# Substitutions in a minibinder against a deazaflavin-dependent oxidoreductase

The target is a deazaflavin-dependent oxidoreductase of the nitroreductase family, from Actinomycetes. The site extends from its N-terminal helix across several strands and their neighbouring loops, and the binder is a 66-residue miniprotein with three helices and a C-terminal tail. All structures and binding effects here are estimates from computational prediction, not measurements.

Target sequence: MRMIDRIMRRAVAAGIGARSTALLETIGRKSGLPRVTPVTNGLDGDVFWLVTEHGHATNYVRNLQADPKVRVKVSGRWRPGVARIVDEDPEIVMNRISTANPRARANVAIVRRTGTEHLVIRIDLT

Starting binder: LEFLLSLLRRFLSASPSEKKRKYRIMIDIADKSNLSPEEEVVFDLFMGAYRSFRIANGVPDFFDDE

Structure prediction before any mutation:
């Protein structure tokens, strides 16, 4: 426990992982209530890119298909947007995310290695 | 900062059911608060730790609240 705390403080001091994760809000299909999910920070200009690990099995994907109006929290701000599943090459989009946000590269690498279905979602921020 | 580090420390030693609850608390904090840059690092470490736990134990994403 004390060794873990020391390691975590070293990571904080080094800035490892900062700003690699954003929050996605979708409206629950069954409840109508907001549902908040951490996602890799794929912000690139006024577009937010996502590559899912589990495609259509993912609850937030099912939610945004039912109601495409979403919000994304990036850099301390919630921004509204419209989400669409798009037919783009997941590998190209993962590279785009990594280029736009180098701090997200570790998260992208995990998605690349562990996902069962890589589905591309484009969110046009308004 | 110290509160979030304490939460992460408690998460790492918690039972599986308590890990899920602490993870949800962390997300709620990030939803409702503006995190400092240092707090954002702790948040990212927490998200990574939970992902590792989930993969190692075959736990599905618990974002099935729809």
């Amino acid at each position: 426990m004390r060794m873990i705390d020391r390691i975590m403080r070293r990571a904080v001091a080094a800035g490892i992982g900062a700003r690699s994760t954003a929050l996605l809000e979708t409206i629950g299909r069954k409840s109508g209530l907001p549902r908040v999910t951490p996602v890799t920070n794929g912000l690139d200009g006024d577009v937010f890119w996502l590559v899912t690990e589990h495609g259509h099995a993912t609850n937030y994907v099912r939610n945004l298909q039912a109601d495409p109006k979403v919000r994304v929290k990036v850099s301390g701000r919630w921004r509204p947007g419209v989400a669409r599943i798009v037919d783009e090459d997941p590998e190209i989009v993962m590279n785009r995310i990594s280029t736009a946000n180098p701090r997200a590269r570790a998260n992208v690498a995990i998605v690349r290695r562990t996902g069962t279905e890589h589905l591309v979602i484009r969110i046009d921020l308004t | 900062l110290e509160f979030l580090l304490s939460l992460l420390r408690r998460f790492l030693s918690a039972s599986p059911s308590e890990k899920k609850r602490k993870y949800r608390i962390m997300i709620d904090i990030a939803d409702k608060s503006n995190l400092s840059p240092e707090e954002e690092v702790v948040f990212d470490l927490f998200m990574g730790a939970y992902r590792s736990f989930r993969i190692a134990n075959g736990v599905p994403d618990f974002f099935d609240d729809e």

Substitutions always refer to the binder. Each mutant is built on, and compared with, the working design, which is the best one so far.

## Y23R+E66M

The Y23R+E66M change seems to hurt predicted binding and is dropped. Before the change, Y23 in helix 2 only grazes target P38, whereas the terminal E66 hydrogen-bonds to the target's R29–S31 loop and forms a salt bridge with target R35. Methionine's side chain can do neither, a plausible cause, but the mutant cannot be placed reliably on the target.

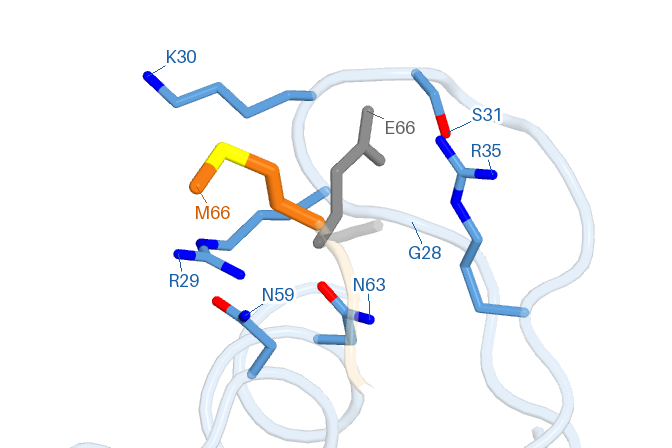
E66M near target R29, K30, S31 and R35, with the old side chain gray, the new one orange and target residues blue. Each close-up shows one of several predicted models, with close polar atoms joined by dashes; a bond that most other predictions lack is treated as absent in the text.

## D44I+D65E

Mutant D44I+D65E behaves as a compromised binder in the model. D44 in helix 3 hydrogen-bonds to target S20 and T21, while D65 in the tail has only marginal contacts. Isoleucine probably leaves those polar groups unsatisfied, although the mutant's position is too uncertain to check this.

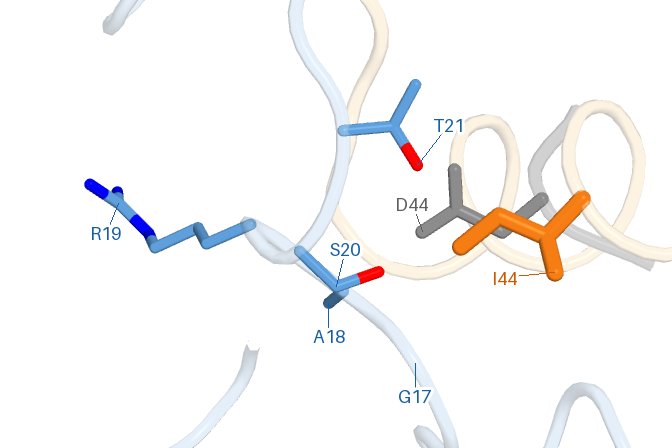
D44I beside target G17 to T21.

## F43Y+R54E

Set against the working design, F43Y+R54E is predicted to be a weaker binder. In helix 3, tyrosine loosens the packing that F43 had against target T21, and glutamate abolishes the salt bridge from R54 to target E53. Either loss could matter, and the charge reversal may add repulsion.

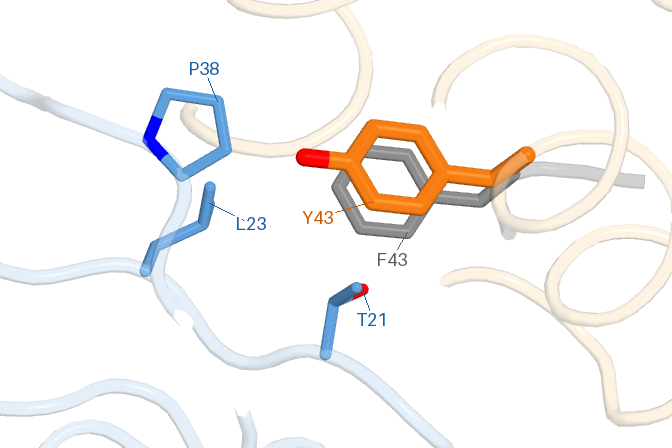
F43Y with target T21, L23 and P38.

## P60K

Versus the working design, P60K is predicted to bind far better and is carried forward. The tail proline had no lasting contact, and lysine only brushes target H54 and A57, too little to explain the gain. The backbone of binder D65 now hydrogen-bonds to target K30, so the tail may be settling differently.

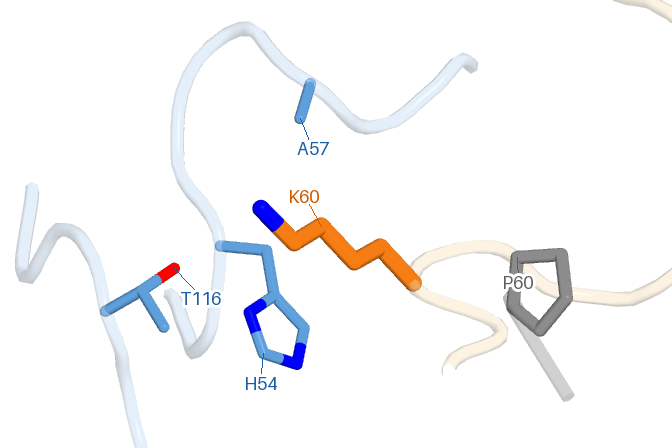
P60K near target H54 and A57.

## L5F+F62R+D64Q

The L5F+F62R+D64Q change seems to hurt badly in the prediction. In helix 1, F5 extends its packing from target M8 to R9 and V12. In the tail, R62 gains only faint contacts, and Q64 trades a backbone hydrogen bond to target N59 for packing. Binder D31 loses its hydrogen bond to target K73, suggesting that the added packing comes at a cost elsewhere.

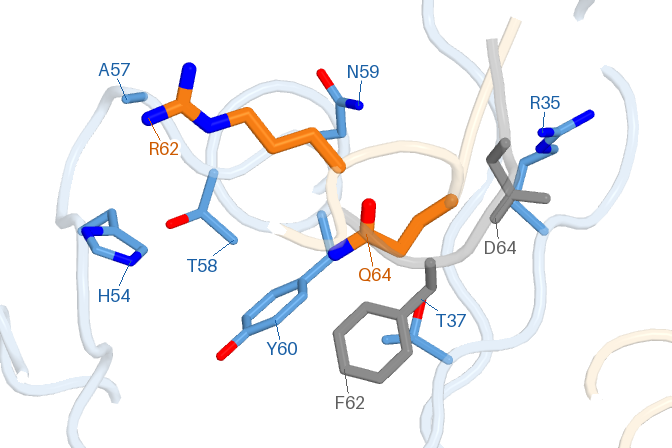
D64Q and F62R among target T37, H54 and A57 to Y60.

## R54G

Mutant R54G behaves as a compromised binder in the model. Glycine removes the salt bridge to target E53 and may also loosen helix 3. With no other substitution present, the result points to a real contribution from the arginine.

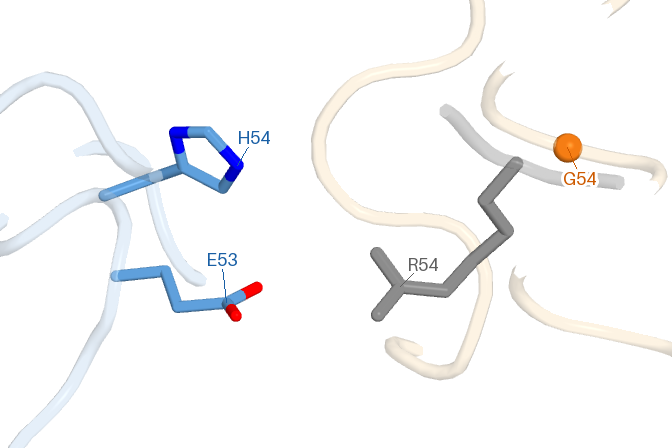
R54G opposite target E53 and H54.

## K60Q

Set against the working design, K60Q is a much weaker predicted binder. The light contacts with target H54 and A57 disappear, as does the hydrogen bond from binder D65 to target K30. Glutamine also frees the backbone from proline's constraint, so the earlier gain appears to need lysine itself, perhaps for its charge or reach.

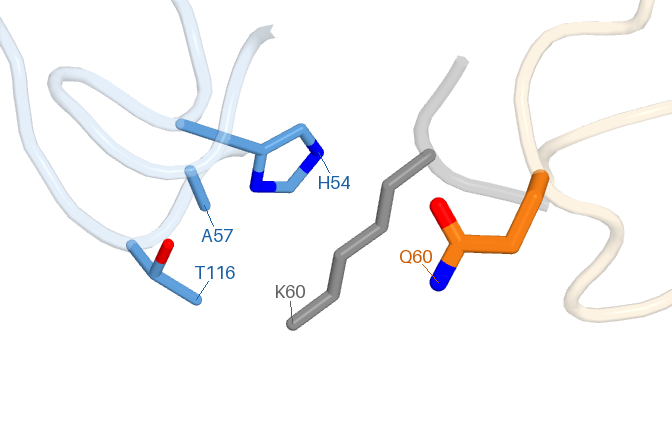
K60Q near target H54 and A57.

## N34E+R51F+E66D

Versus the working design, N34E+R51F+E66D is expected to bind far worse. Loop position 34 stays peripheral, while F51 in helix 3 gives up arginine's salt bridge to target E53 and its packing on target I110. D66 keeps the salt bridge to target R35 but loses hydrogen bonds to target R29 and N63. Aspartate may be too short, though its share of the loss is unresolved.

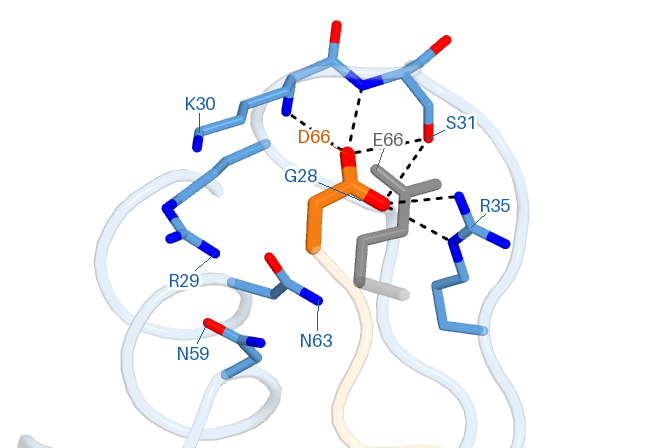
E66D with target G28 to S31, R35 and N63.

## D31A+D65N

The D31A+D65N change seems to help predicted binding and enters the working design. Position 31 in helix 2 hydrogen-bonds to target K73 and W78 through its backbone, so alanine preserves those bonds. The N65 backbone reaches target R29 as well as K30, and binder R24 gains a hydrogen bond to the backbone of target V36. Neither substitution can be credited alone.

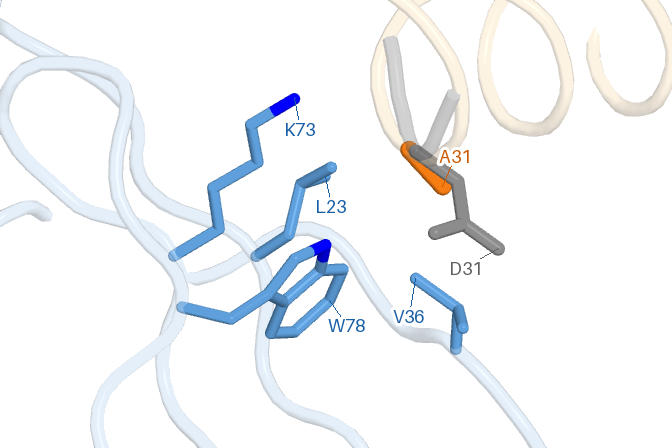
D31A near target V36, K73 and W78.

## D61E

Mutant D61E behaves in the model much like the working design and is not kept. The tail aspartate merely skims target N59, and glutamate makes no persistent contact. The backbone bonds from binder F62 to target N59 vanish without evident cost.

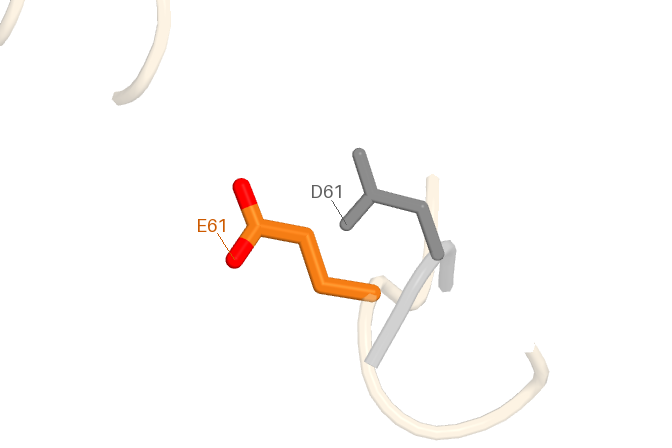
D61E, with no target residue close enough to be drawn.

## S33P

Set against the working design, S33P is predicted to be a far weaker binder. S33, in the loop after helix 2, hydrogen-bonds to target K73 through its backbone. Proline restricts the backbone and lacks an amide hydrogen, and the bonds from both binder positions 33 and 31 to that lysine are lost. New contacts from binder K32 and E40 apparently do not compensate.

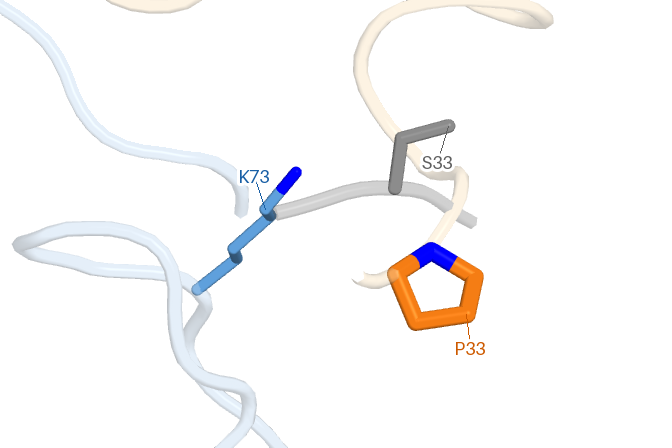
S33P beside target K73.

## M47E+R54L+F62M

Versus the working design, M47E+R54L+F62M is predicted to bind worse. E47 in helix 3 still rests on target P38, but L54 cannot pair with target E53. M62 loses the packing on target H54 and the backbone bonds to target N59. The missing salt bridge is a likely contributor, as in R54G.

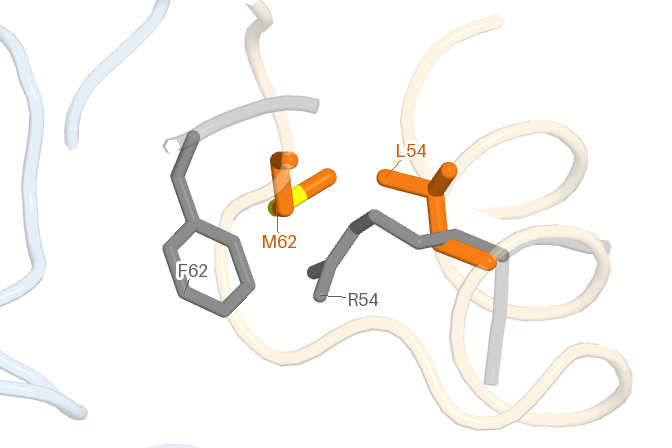
F62M and R54L, with the old binder laid onto the new pose and no target residue close enough to be drawn.

## R54H

The R54H change seems to hurt in the prediction. Histidine is shorter than arginine and mostly uncharged at neutral pH, and it fails to engage target E53. Polarity alone therefore appears insufficient here.

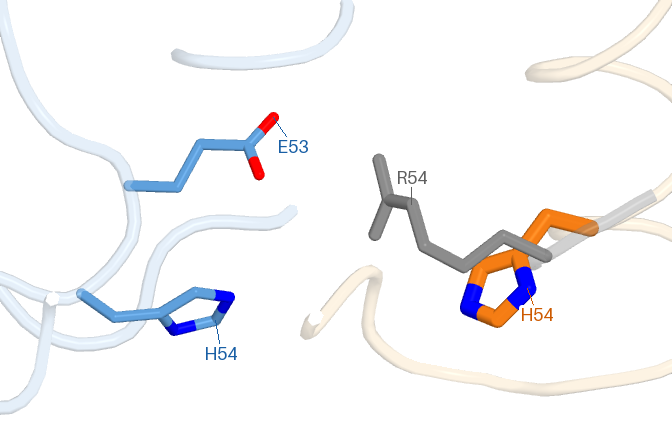
R54H opposite target E53 and H54.

## R51S

Mutant R51S behaves as a roughly equivalent binder in the model and is set aside. R51 packs against target I110 in the working design, and serine hardly reaches it. That packing seems to add little.

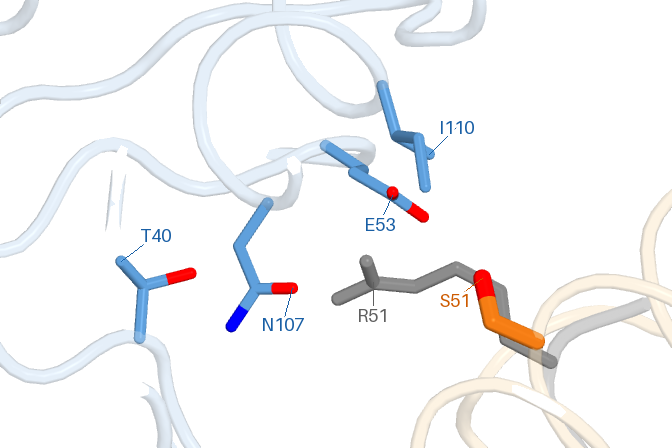
R51S near target E53, N107 and I110.

## F43Q

Set against the working design, F43Q is an approximately equivalent predicted binder, so phenylalanine stays. Glutamine keeps the packing on target T21 but loses target L23. Binder D44 sheds some hydrogen bonds while binder V41 gains packing, and these shifts may offset each other.

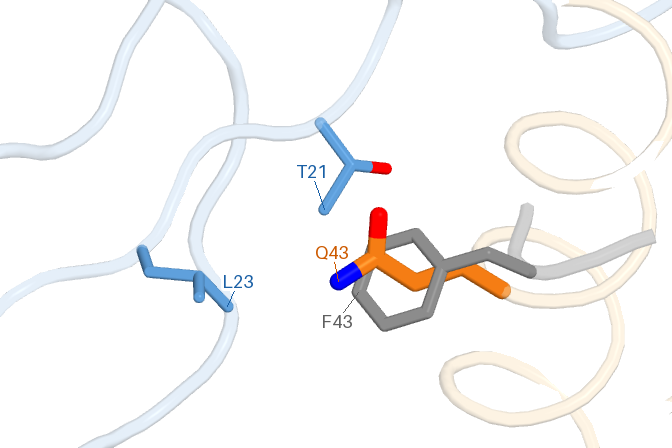
F43Q with target T21 and L23.

## R51Y+E66Y

Versus the working design, R51Y+E66Y is expected to bind far worse. Y51 still packs on target I110, but Y66 loses the entire network with target G28–S31, R35 and N63. Since position 51 tolerates serine, the missing glutamate is the likelier cause, although a clash from the ring at 51 is not excluded.

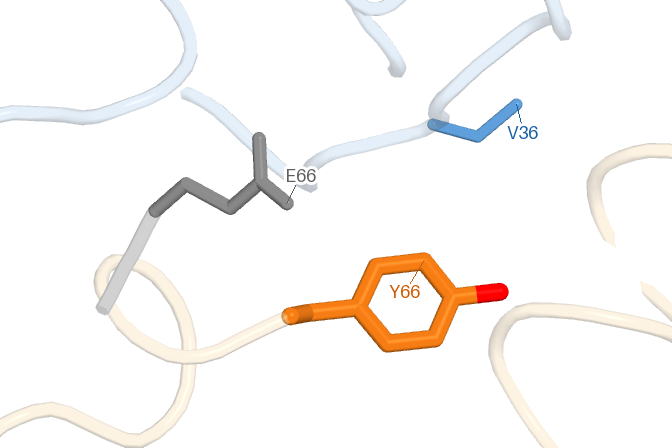
E66Y and target V36, with the old binder laid onto the new pose.

## E40Y+E66M

The E40Y+E66M change seems to hurt predicted binding. Y40 in helix 3 packs against target R19, which glutamate only grazed. M66 holds none of the terminal contacts, and binder F62 and D64 each lose a hydrogen bond to target N59. The tail appears to loosen without its acidic anchor.

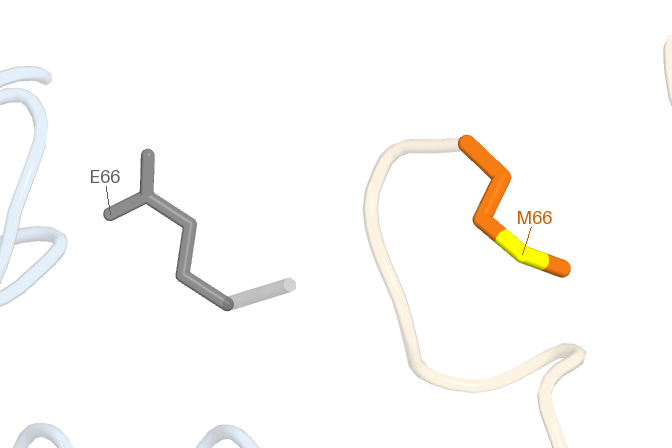
E66M, with the old binder laid onto the new pose and no target residue close enough to be drawn.

## L5K+D44E

Mutant L5K+D44E behaves as an improved binder in the model and becomes the working design. K5 largely gives up leucine's packing on target M8 and R9. E44 keeps the hydrogen bonds to target S20 and T21, and trades backbone partners A18 and R19 for the T21 backbone, also packing on that residue. The longer acid may fit better, but it is not tested alone.

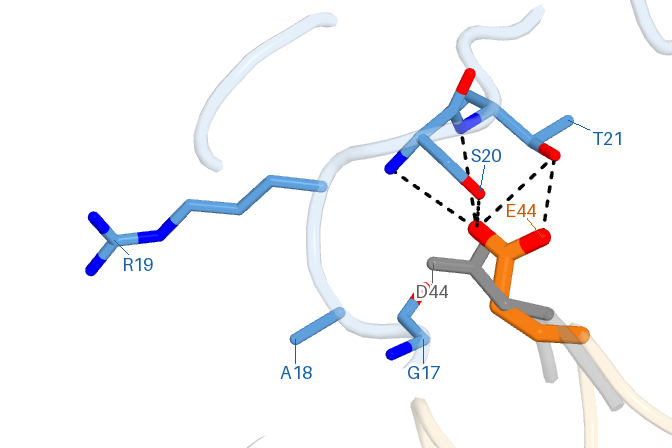
D44E beside target G17 to T21.

## L4Q+R9E+D61E

Set against the working design, L4Q+R9E+D61E is a stronger predicted binder and is adopted. Position 4 stays out of contact. In helix 1, E9 exchanges arginine's packing on target M1 for a salt bridge with target R2 and packing on target I4, and binder E2 also pairs with that arginine. E61 now packs on target T58. Because D61E alone was neutral, the new charge pairing is a plausible, unproven source of the gain.

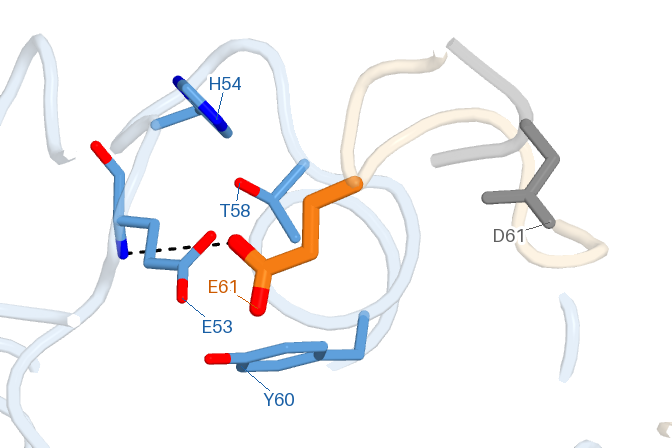
D61E near target E53, H54, T58 and Y60, with the old binder laid onto the new pose.

## The resulting design

The best design carries L4Q+L5K+R9E+D31A+D44E+P60K+D61E+D65N. It is predicted to bind far better than the starting binder, with a confidently modelled interface.

Final binder: LEFQKSLLERFLSASPSEKKRKYRIMIDIAAKSNLSPEEEVVFELFMGAYRSFRIANGVKEFFDNE

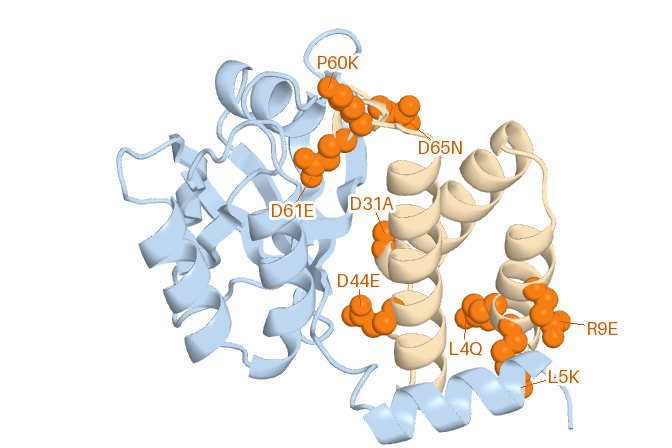
The final complex, with the target pale blue, the binder pale orange and side chains that differ from the start as orange spheres.

## What the predictions favor

The predictions favor polar anchors around a nonpolar patch. Single substitutions give the clearest evidence: arginine at binder position 54 to pair with target E53, lysine at 60 over proline or glutamine, and serine over proline at 33, whose backbone binds target K73 together with those of positions 30 and 31.

Combined substitutions suggest glutamate at 66 for the target's R29–S31 loop and R35, an acid at 44 for target S20 and T21, and acids at 2 and 9 facing target R2. Binder V41, V42 and L45 cover the target helix around M8, while Y23, I27 and M47 pack on target P38, though the needs of these positions are largely untested. Binder positions 43, 51 and 61 tolerate glutamine, serine and glutamate, respectively.

The models argue against removing the positive charge at 54 or 60, placing proline at 33, and replacing the acids at 44 or 66 with nonpolar or aromatic side chains. Shortening E66 also looks risky, and extra packing is unlikely to repay the loss of a polar anchor.